# Substitutions in a minibinder against a DUF86 protein

The starting design is a 79-residue minibinder whose two helices, joined by a loop, lie against a mostly helical surface of a DUF86 domain-containing protein from Lactococcus. All structures and binding outcomes here are computed, not measured.

Target sequence: MRENDGQRELDIQYLKTMIYYAEQVKERLSFAQSHNLSVNDDMVVESVALLLGQIGEQLDSKKLSIELQQKYQGNPIDFSSISKFRNKAYHHYGSMNSKGILKAAMGMDELIEQINYIIRKERQTQNF

Starting binder: GEAERQRLIAINQAKLKDLRAEKARLNAKFAAILVLGGKNQKGNTDGDRKDARKVLAQLAEVQAKINEVERILGELYLQ

Co-folded model of the target and the binder:
């Protein structure tokens, strides 16, 4: 019953890191809008792409376990799509897919809800 | 043993606090540059864009360090 408790806590830390970056995406867009900066501004989009890339980075095979990813894939979360956020970080030449980046950024509330669900389910399986 | 584990936790907690403070400083610096672009109608200058990209690079470096410290702490908490 307590087998994999160590892996579970590491997985929860990576999930929390994903939530942190998702909140930073929301904060960055809100900040830009409140200061009359277009969300399509290349500096705003570049910053968002970096944050999205960090969300995807947590799915690295040495971070969030494959077992957890398989357990929740499709219910509630699409880890395959999130993994692709790493590709959105190819912005160093200024040639960015800003529409794709902003579309992903608009999904952050849903992503946070999905990850929080996973964290709650994983903590419910822990014994005290 | 347990004394060494607790010592490493304390060291890494202190590192994490310092890294998060640096991250907050860099985020504020980036936000300040963004505000200049919002006020100028023509957007940011080329110098502002160069400065912003440098800050973004610094943020990426700090975050990589945060990720590693958090990973270490996770392992230490569960030993």
């Amino acid at each position: 019953m307590r087998e994999n408790d160590g892996q579970r806590e590491l997985d929860i830390q990576y999930l929390k890191t994903m939530i942190y970056y998702a909140e930073q995406v929301k904060e960055r867009l809100s900040f830009a809008q409140s200061h009359n900066l277009s969300v399509n501004d290349d500096m705003v989009v570049e910053s968002v792409a970096l944050l999205l890339g960090q969300i995807g980075e947590q799915l690295d095979s040495k971070k969030l376990s494959i077992e957890l990813q398989q357990k929740y894939q499709g219910n509630p979360i699409d880890f395959s799509s999130i993994s692709k956020f790493r590709n959105k970080a190819y912005h160093h030449y200024g040639s960015m897919n800003s529409k794709g980046i902003l579309k992903a950024a608009m999904g952050m509330d849903e992503l946070i809800e999905q990850i929080n669900y996973i964290i709650r389910k994983e903590r419910q399986t822990q014994n005290f | 043993g347990e004394a060494e584990r607790q010592r490493l936790i304390a060291i890494n907690q202190a590192k994490l606090k310092d890294l998060r403070a640096e991250k907050a400083r860099l985020n504020a610096k980036f936000a300040a540059i963004l505000v200049l672009g919002g006020k100028n109608q023509k957007g940011n200058t080329d110098g502002d864009r160069k400065d912003a990209r440098k800050v973004l690079a610094q943020l990426a470096e700090v975050q990589a360090k945060i990720n590693e410290v958090e990973r270490i702490l996770g392992e230490l908490y569960l030993q």

On binder helix 1, F30, A31, L34 and V35 cover a patch around target R28, F31 and M43. From helix 2, R49 and R53 pair with the target's acidic D42 and E46, while L56 rests against target E46, S47 and L50. This design is the first baseline, and a variant replaces the baseline only by ranking above it.

## Round 1: A31→Y

Binder A31, on helix 1, touches target F31. The A31→Y variant shows essentially unchanged predicted binding, so alanine stays. Tyrosine keeps that contact and also lies against target R28 and hydrogen-bonds to it, apparently without net benefit.

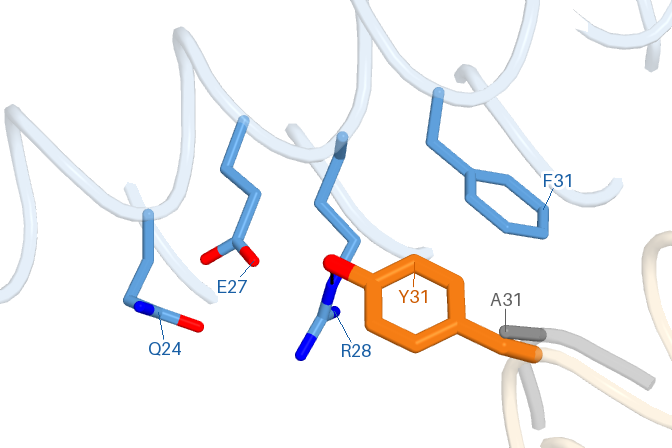
A31→Y beside target R28 and F31, with the old side chain gray, the new one orange and target residues blue. Dashes in these pictures mark polar contacts in a single prediction; the text follows the consensus of the predictions, so the two can differ.

## Round 2: L34→P

Binder L34, on helix 1, sits among target F31, L37 and M43. If we introduce L34→P, the prediction is looser binding, and leucine stays. The variant cannot be placed reliably on the target. Proline probably sacrifices hydrophobic contact and may also distort the helix.

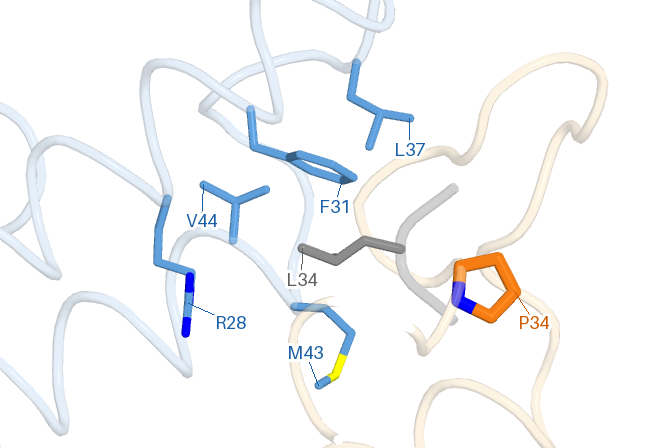
L34→P with target F31, L37 and M43.

## Round 3: F30→M

Binder F30, on helix 1, lies against target R28 and S47. Looking at F30→M, the computed verdict is unfavorable, and phenylalanine stays. No dependable binding arrangement emerges. A flexible methionine may be a poor substitute for a broad, rigid ring.

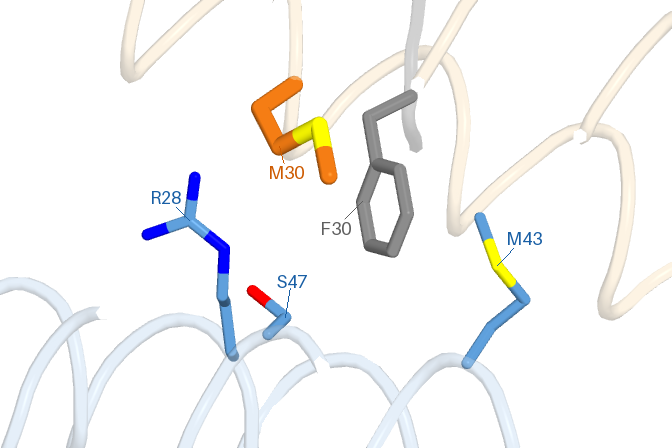
F30→M with target R28, M43 and S47.

## Round 4: N12→H

Binder N12, on helix 1, has no lasting contact with the target. Here N12→H keeps predicted binding about steady and is not retained. Histidine also stays clear of the target, which may explain the result, although binder I33 now meets target M43.

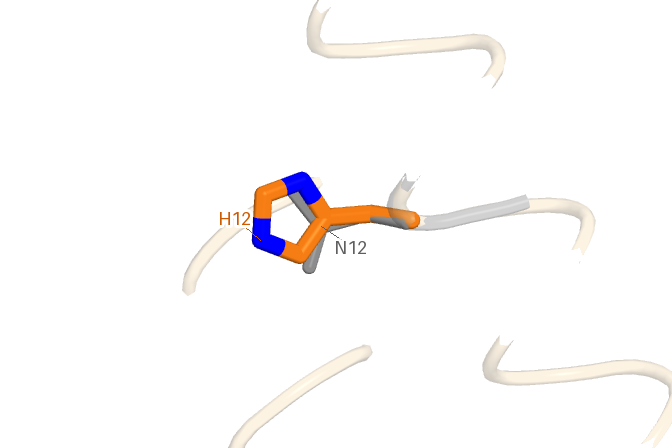
N12→H, with the old binder laid onto the new pose and no target residue near enough to draw.

## Round 5: L78→V

Binder L78, at the end of helix 2, grazes target L10. The L78→V variant is predicted to leave this binder about as able to bind the target, so the baseline stands. Valine rests on target G6, seemingly trading one peripheral contact for another.

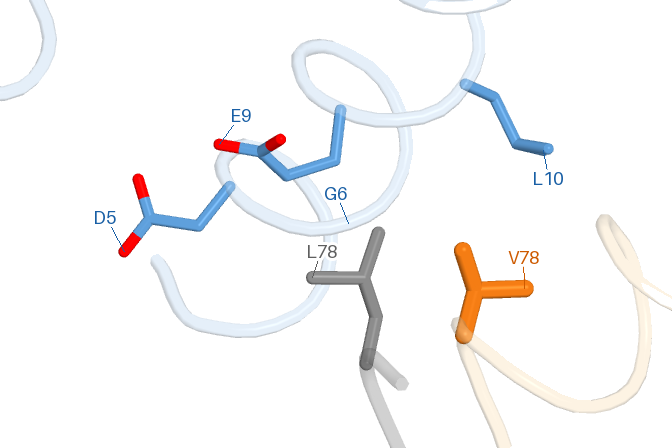
L78→V with target G6 and L10.

## Round 6: L34→A

This substitution shortens the binder leucine that meets target F31, L37 and M43. The L34→A variant shows poorer predicted binding and is set aside. Its placement is uncertain, but a methyl group is probably too small to span this hydrophobic patch.

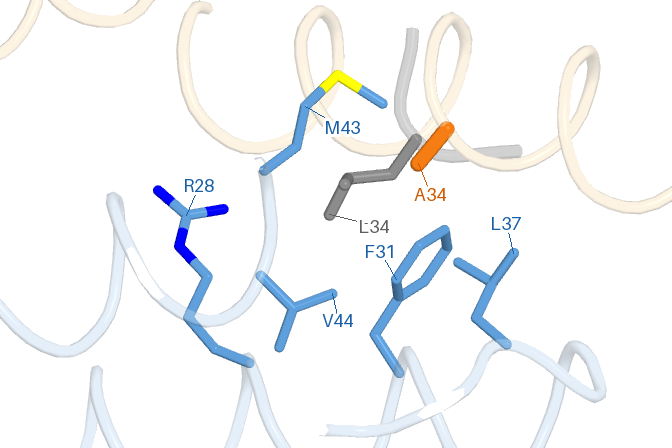
L34→A with target F31, L37 and M43.

## Round 7: K23→R

Binder K23, on helix 1, leans on target Y20. If we introduce K23→R, the prediction is much tighter binding, and this variant becomes the baseline. Arginine keeps the Y20 contact and hydrogen-bonds to target Y21, while binder L78 gains contact with target Q7. The flat, hydrogen-bonding guanidinium group may suit these tyrosines, though that need not account for so large a gain.

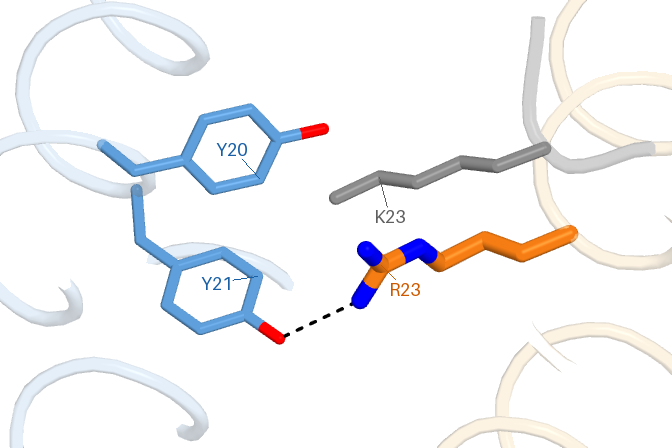
K23→R with target Y20 and Y21.

## Round 8: F30→M

In the new baseline, binder F30 touches target R28, M43 and S47. Looking at F30→M in this setting, the computed verdict is strongly unfavorable, and F30 remains. Again there is no reliable placement. Losses in both backgrounds suggest that the ring's shape matters beyond simple hydrophobicity.

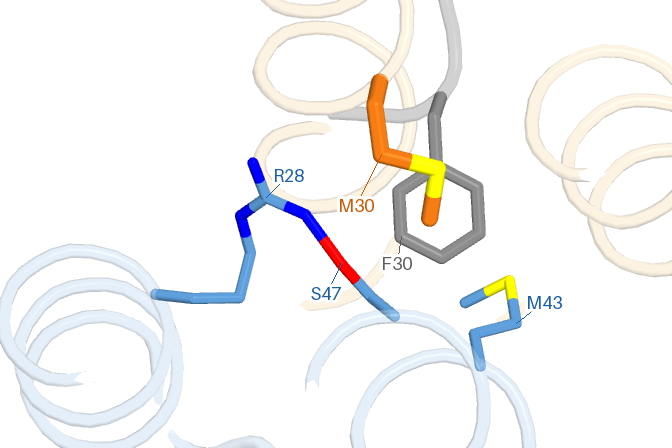
F30→M with target R28, M43 and S47.

## Round 9: G74→L

Binder G74, on helix 2, only brushes target L10 and Y14. Here G74→L sharply lowers predicted binding, so glycine stays. Leucine presses on target E9 and L10, and the binder shifts. Binder R53 and L56 gain packing against target E46 and L50, respectively. However, binder R23 loses its hydrogen bond to target Y21, F30 its contact with target M43, and R53 its salt bridge to target D42. The added bulk probably levers the binder out of position.

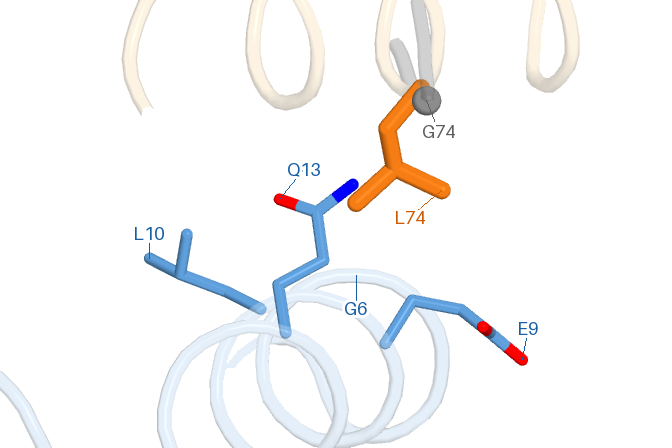
G74→L with target E9 and L10, the old binder laid onto the new pose.

## Round 10: L34→F and L56→H

Binder L34 meets target F31, L37 and M43, while binder L56, on helix 2, meets target E46 and S47. Together, L34→F and L56→H are predicted to leave this binder far less able to bind the target, and neither is kept. The modelled arrangement is unreliable. Phenylalanine may crowd its site, or the more polar histidine may pack badly, but their effects cannot be separated.

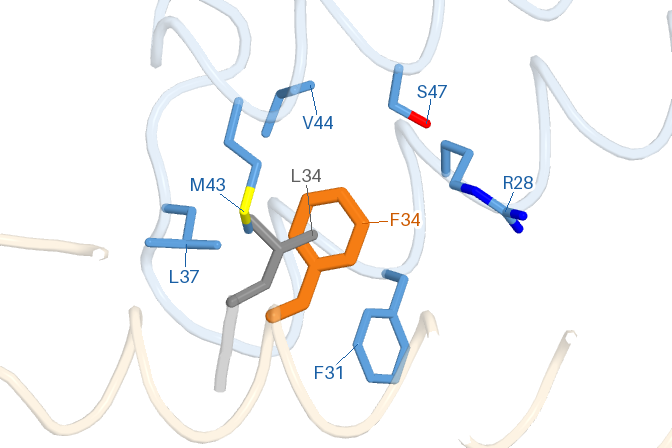
L34→F with target F31, L37 and M43.

## Round 11: L34→A

With R23 in place, binder L34 still contacts target F31, L37 and M43. The L34→A variant shows much poorer predicted binding and is dropped. Alanine reaches only target F31, supporting the inference that leucine's length lets it cover the whole patch.

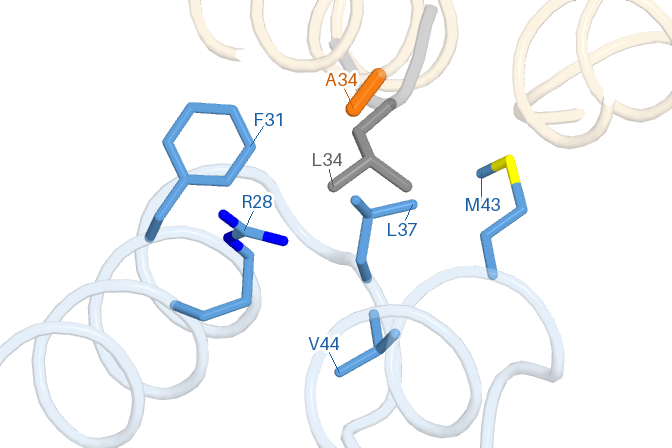
L34→A with target F31, L37 and M43.

## Round 12: R23→I and A64→S

Binder R23 engages target Y20 and Y21, whereas A64, on binder helix 2, has no regular partner. If we introduce R23→I and A64→S, the prediction is roughly steady binding, and the baseline stands. Neither new residue holds a target contact, but binder R71 gains salt bridges to target E57 and D60. These may compensate, and the tyrosine contacts do not appear indispensable.

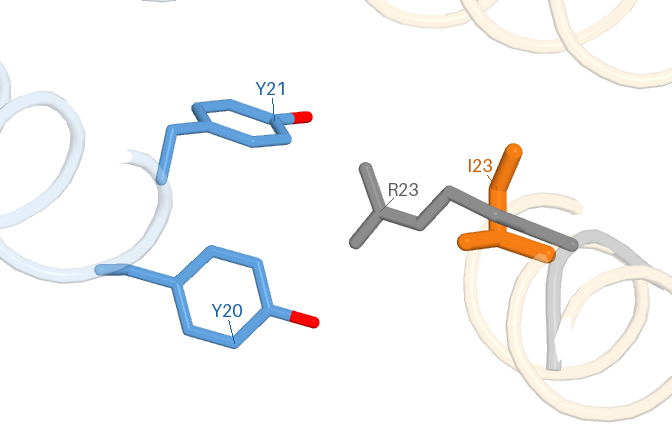
R23→I with target Y20 and Y21.

## Round 13: R49→Y

Binder R49, on helix 2, forms salt bridges with target D41 and D42. Looking at R49→Y, the computed verdict is unfavorable, so arginine stays. Tyrosine hydrogen-bonds to target D41 and touches target M43, while binder loop residue N44 loses contact with that methionine. A neutral side chain probably cannot replace the charge pairing at this acidic patch.

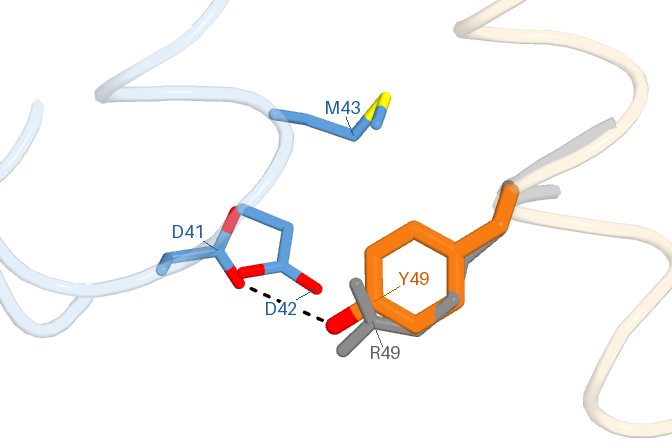
R49→Y with target D41, D42 and M43.

## Round 14: R53→K

One turn along, binder R53 forms salt bridges with target D42 and E46. Here R53→K keeps predicted binding about steady and is not adopted. Lysine only skims target E46, so a nearby positive charge may suffice without close pairing.

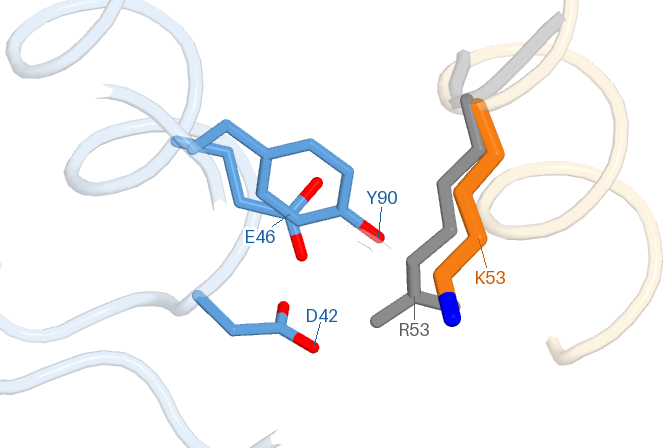
R53→K with target D42 and E46.

## Round 15: R71→I

Binder R71, on helix 2, rests against target loop residue K62. The R71→I variant is predicted to leave this binder better able to bind the target, and it becomes the baseline. Isoleucine contacts both K62 and K63 of the target. It plausibly fits against their hydrocarbon stems while removing a positive charge beside them.

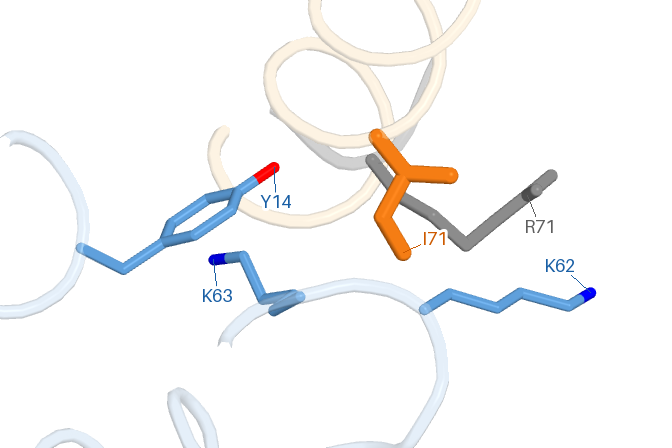
R71→I with target Y14, K62 and K63.

## Round 16: A31→E

Binder A31 still touches target F31. The A31→E variant shows essentially unchanged predicted binding, so alanine remains. Glutamate preserves the contact. Elsewhere, binder R53 gains packing against target E46 and binder Q63 a hydrogen bond to target Q54, while binder R23 loses a hydrogen bond to target Y20. As with tyrosine, the position seems to have room for a larger side chain without rewarding it.

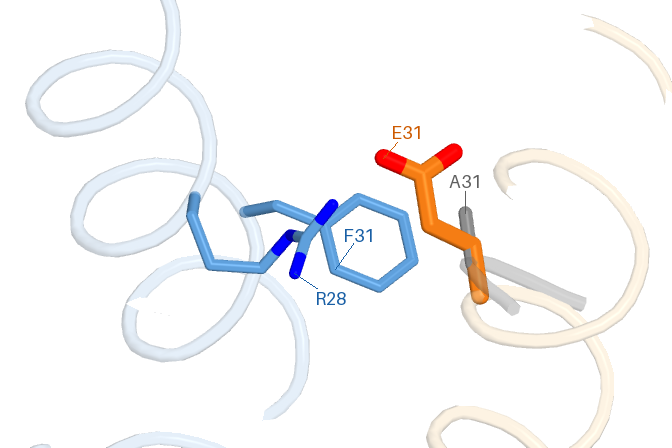
A31→E with target R28 and F31.

## Round 17: G37→I and Q63→F

Binder G37, at the end of helix 1, has no consistent target contact, while Q63, on binder helix 2, lies against target Y21 and Q54. If we introduce G37→I and Q63→F, the prediction is tighter binding, and both enter the baseline.

Phenylalanine keeps glutamine's partners and reaches target L50 and L51, while isoleucine lightly touches target L37 and M43. Binder loop residue Q41 now meets target L37 and hydrogen-bonds to the backbone of target N36. Target M43 gains contact with binder R53 but loses binder L34 and N44. Covering the target leucines with an aromatic ring is a plausible benefit, but so are the new loop contacts, and neither substitution can be credited alone.

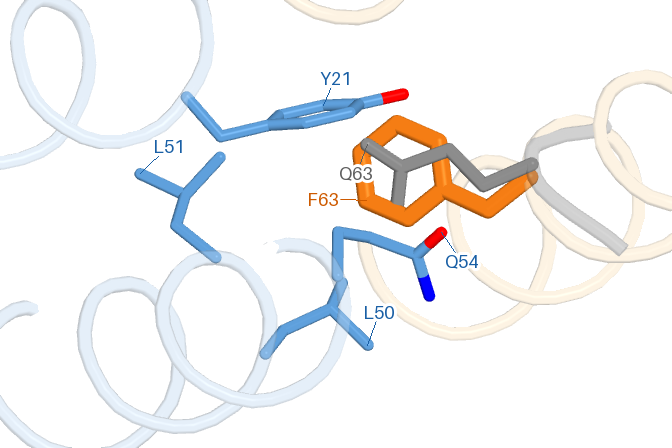
Q63→F with target Y21, L50, L51 and Q54.

## What the target wants from a binder

The best design carries K23→R, G37→I, Q63→F and R71→I. Its predicted binding is far better than that of the start, and its interface is modelled with confidence.

Final binder: GEAERQRLIAINQAKLKDLRAERARLNAKFAAILVLIGKNQKGNTDGDRKDARKVLAQLAEVFAKINEVEIILGELYLQ

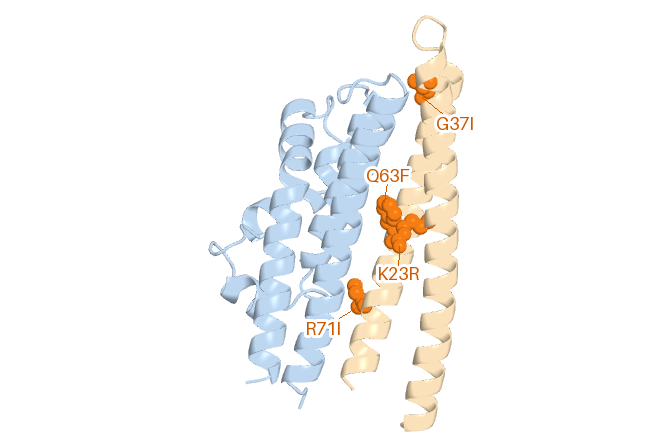
The final complex, with the target pale blue, the binder pale orange and side chains that differ from the start as orange spheres.

On binder helix 1, the predictions favor an aromatic ring at 30 and leucine at 34, covering the patch around target R28, F31, L37 and M43. They prefer arginine to lysine at 23, beside target Y20 and Y21, although isoleucine accompanied by A64→S does about as well as arginine.

On helix 2, they favor arginine at 49 facing the target's acidic patch, accept arginine or lysine at 53, and prefer isoleucine to arginine at 71, beside the target's lysines. Phenylalanine at 63 is favored in combination with isoleucine at 37. Binder positions 12, 31 and 78 tolerate the substitutions tried without gaining from them.

The predictions argue against methionine at 30, alanine or proline at 34, the pairing of L34→F with L56→H, and an uncharged tyrosine at 49. They also favor keeping position 74 small, since leucine there shifts the binder and costs contacts far along the interface.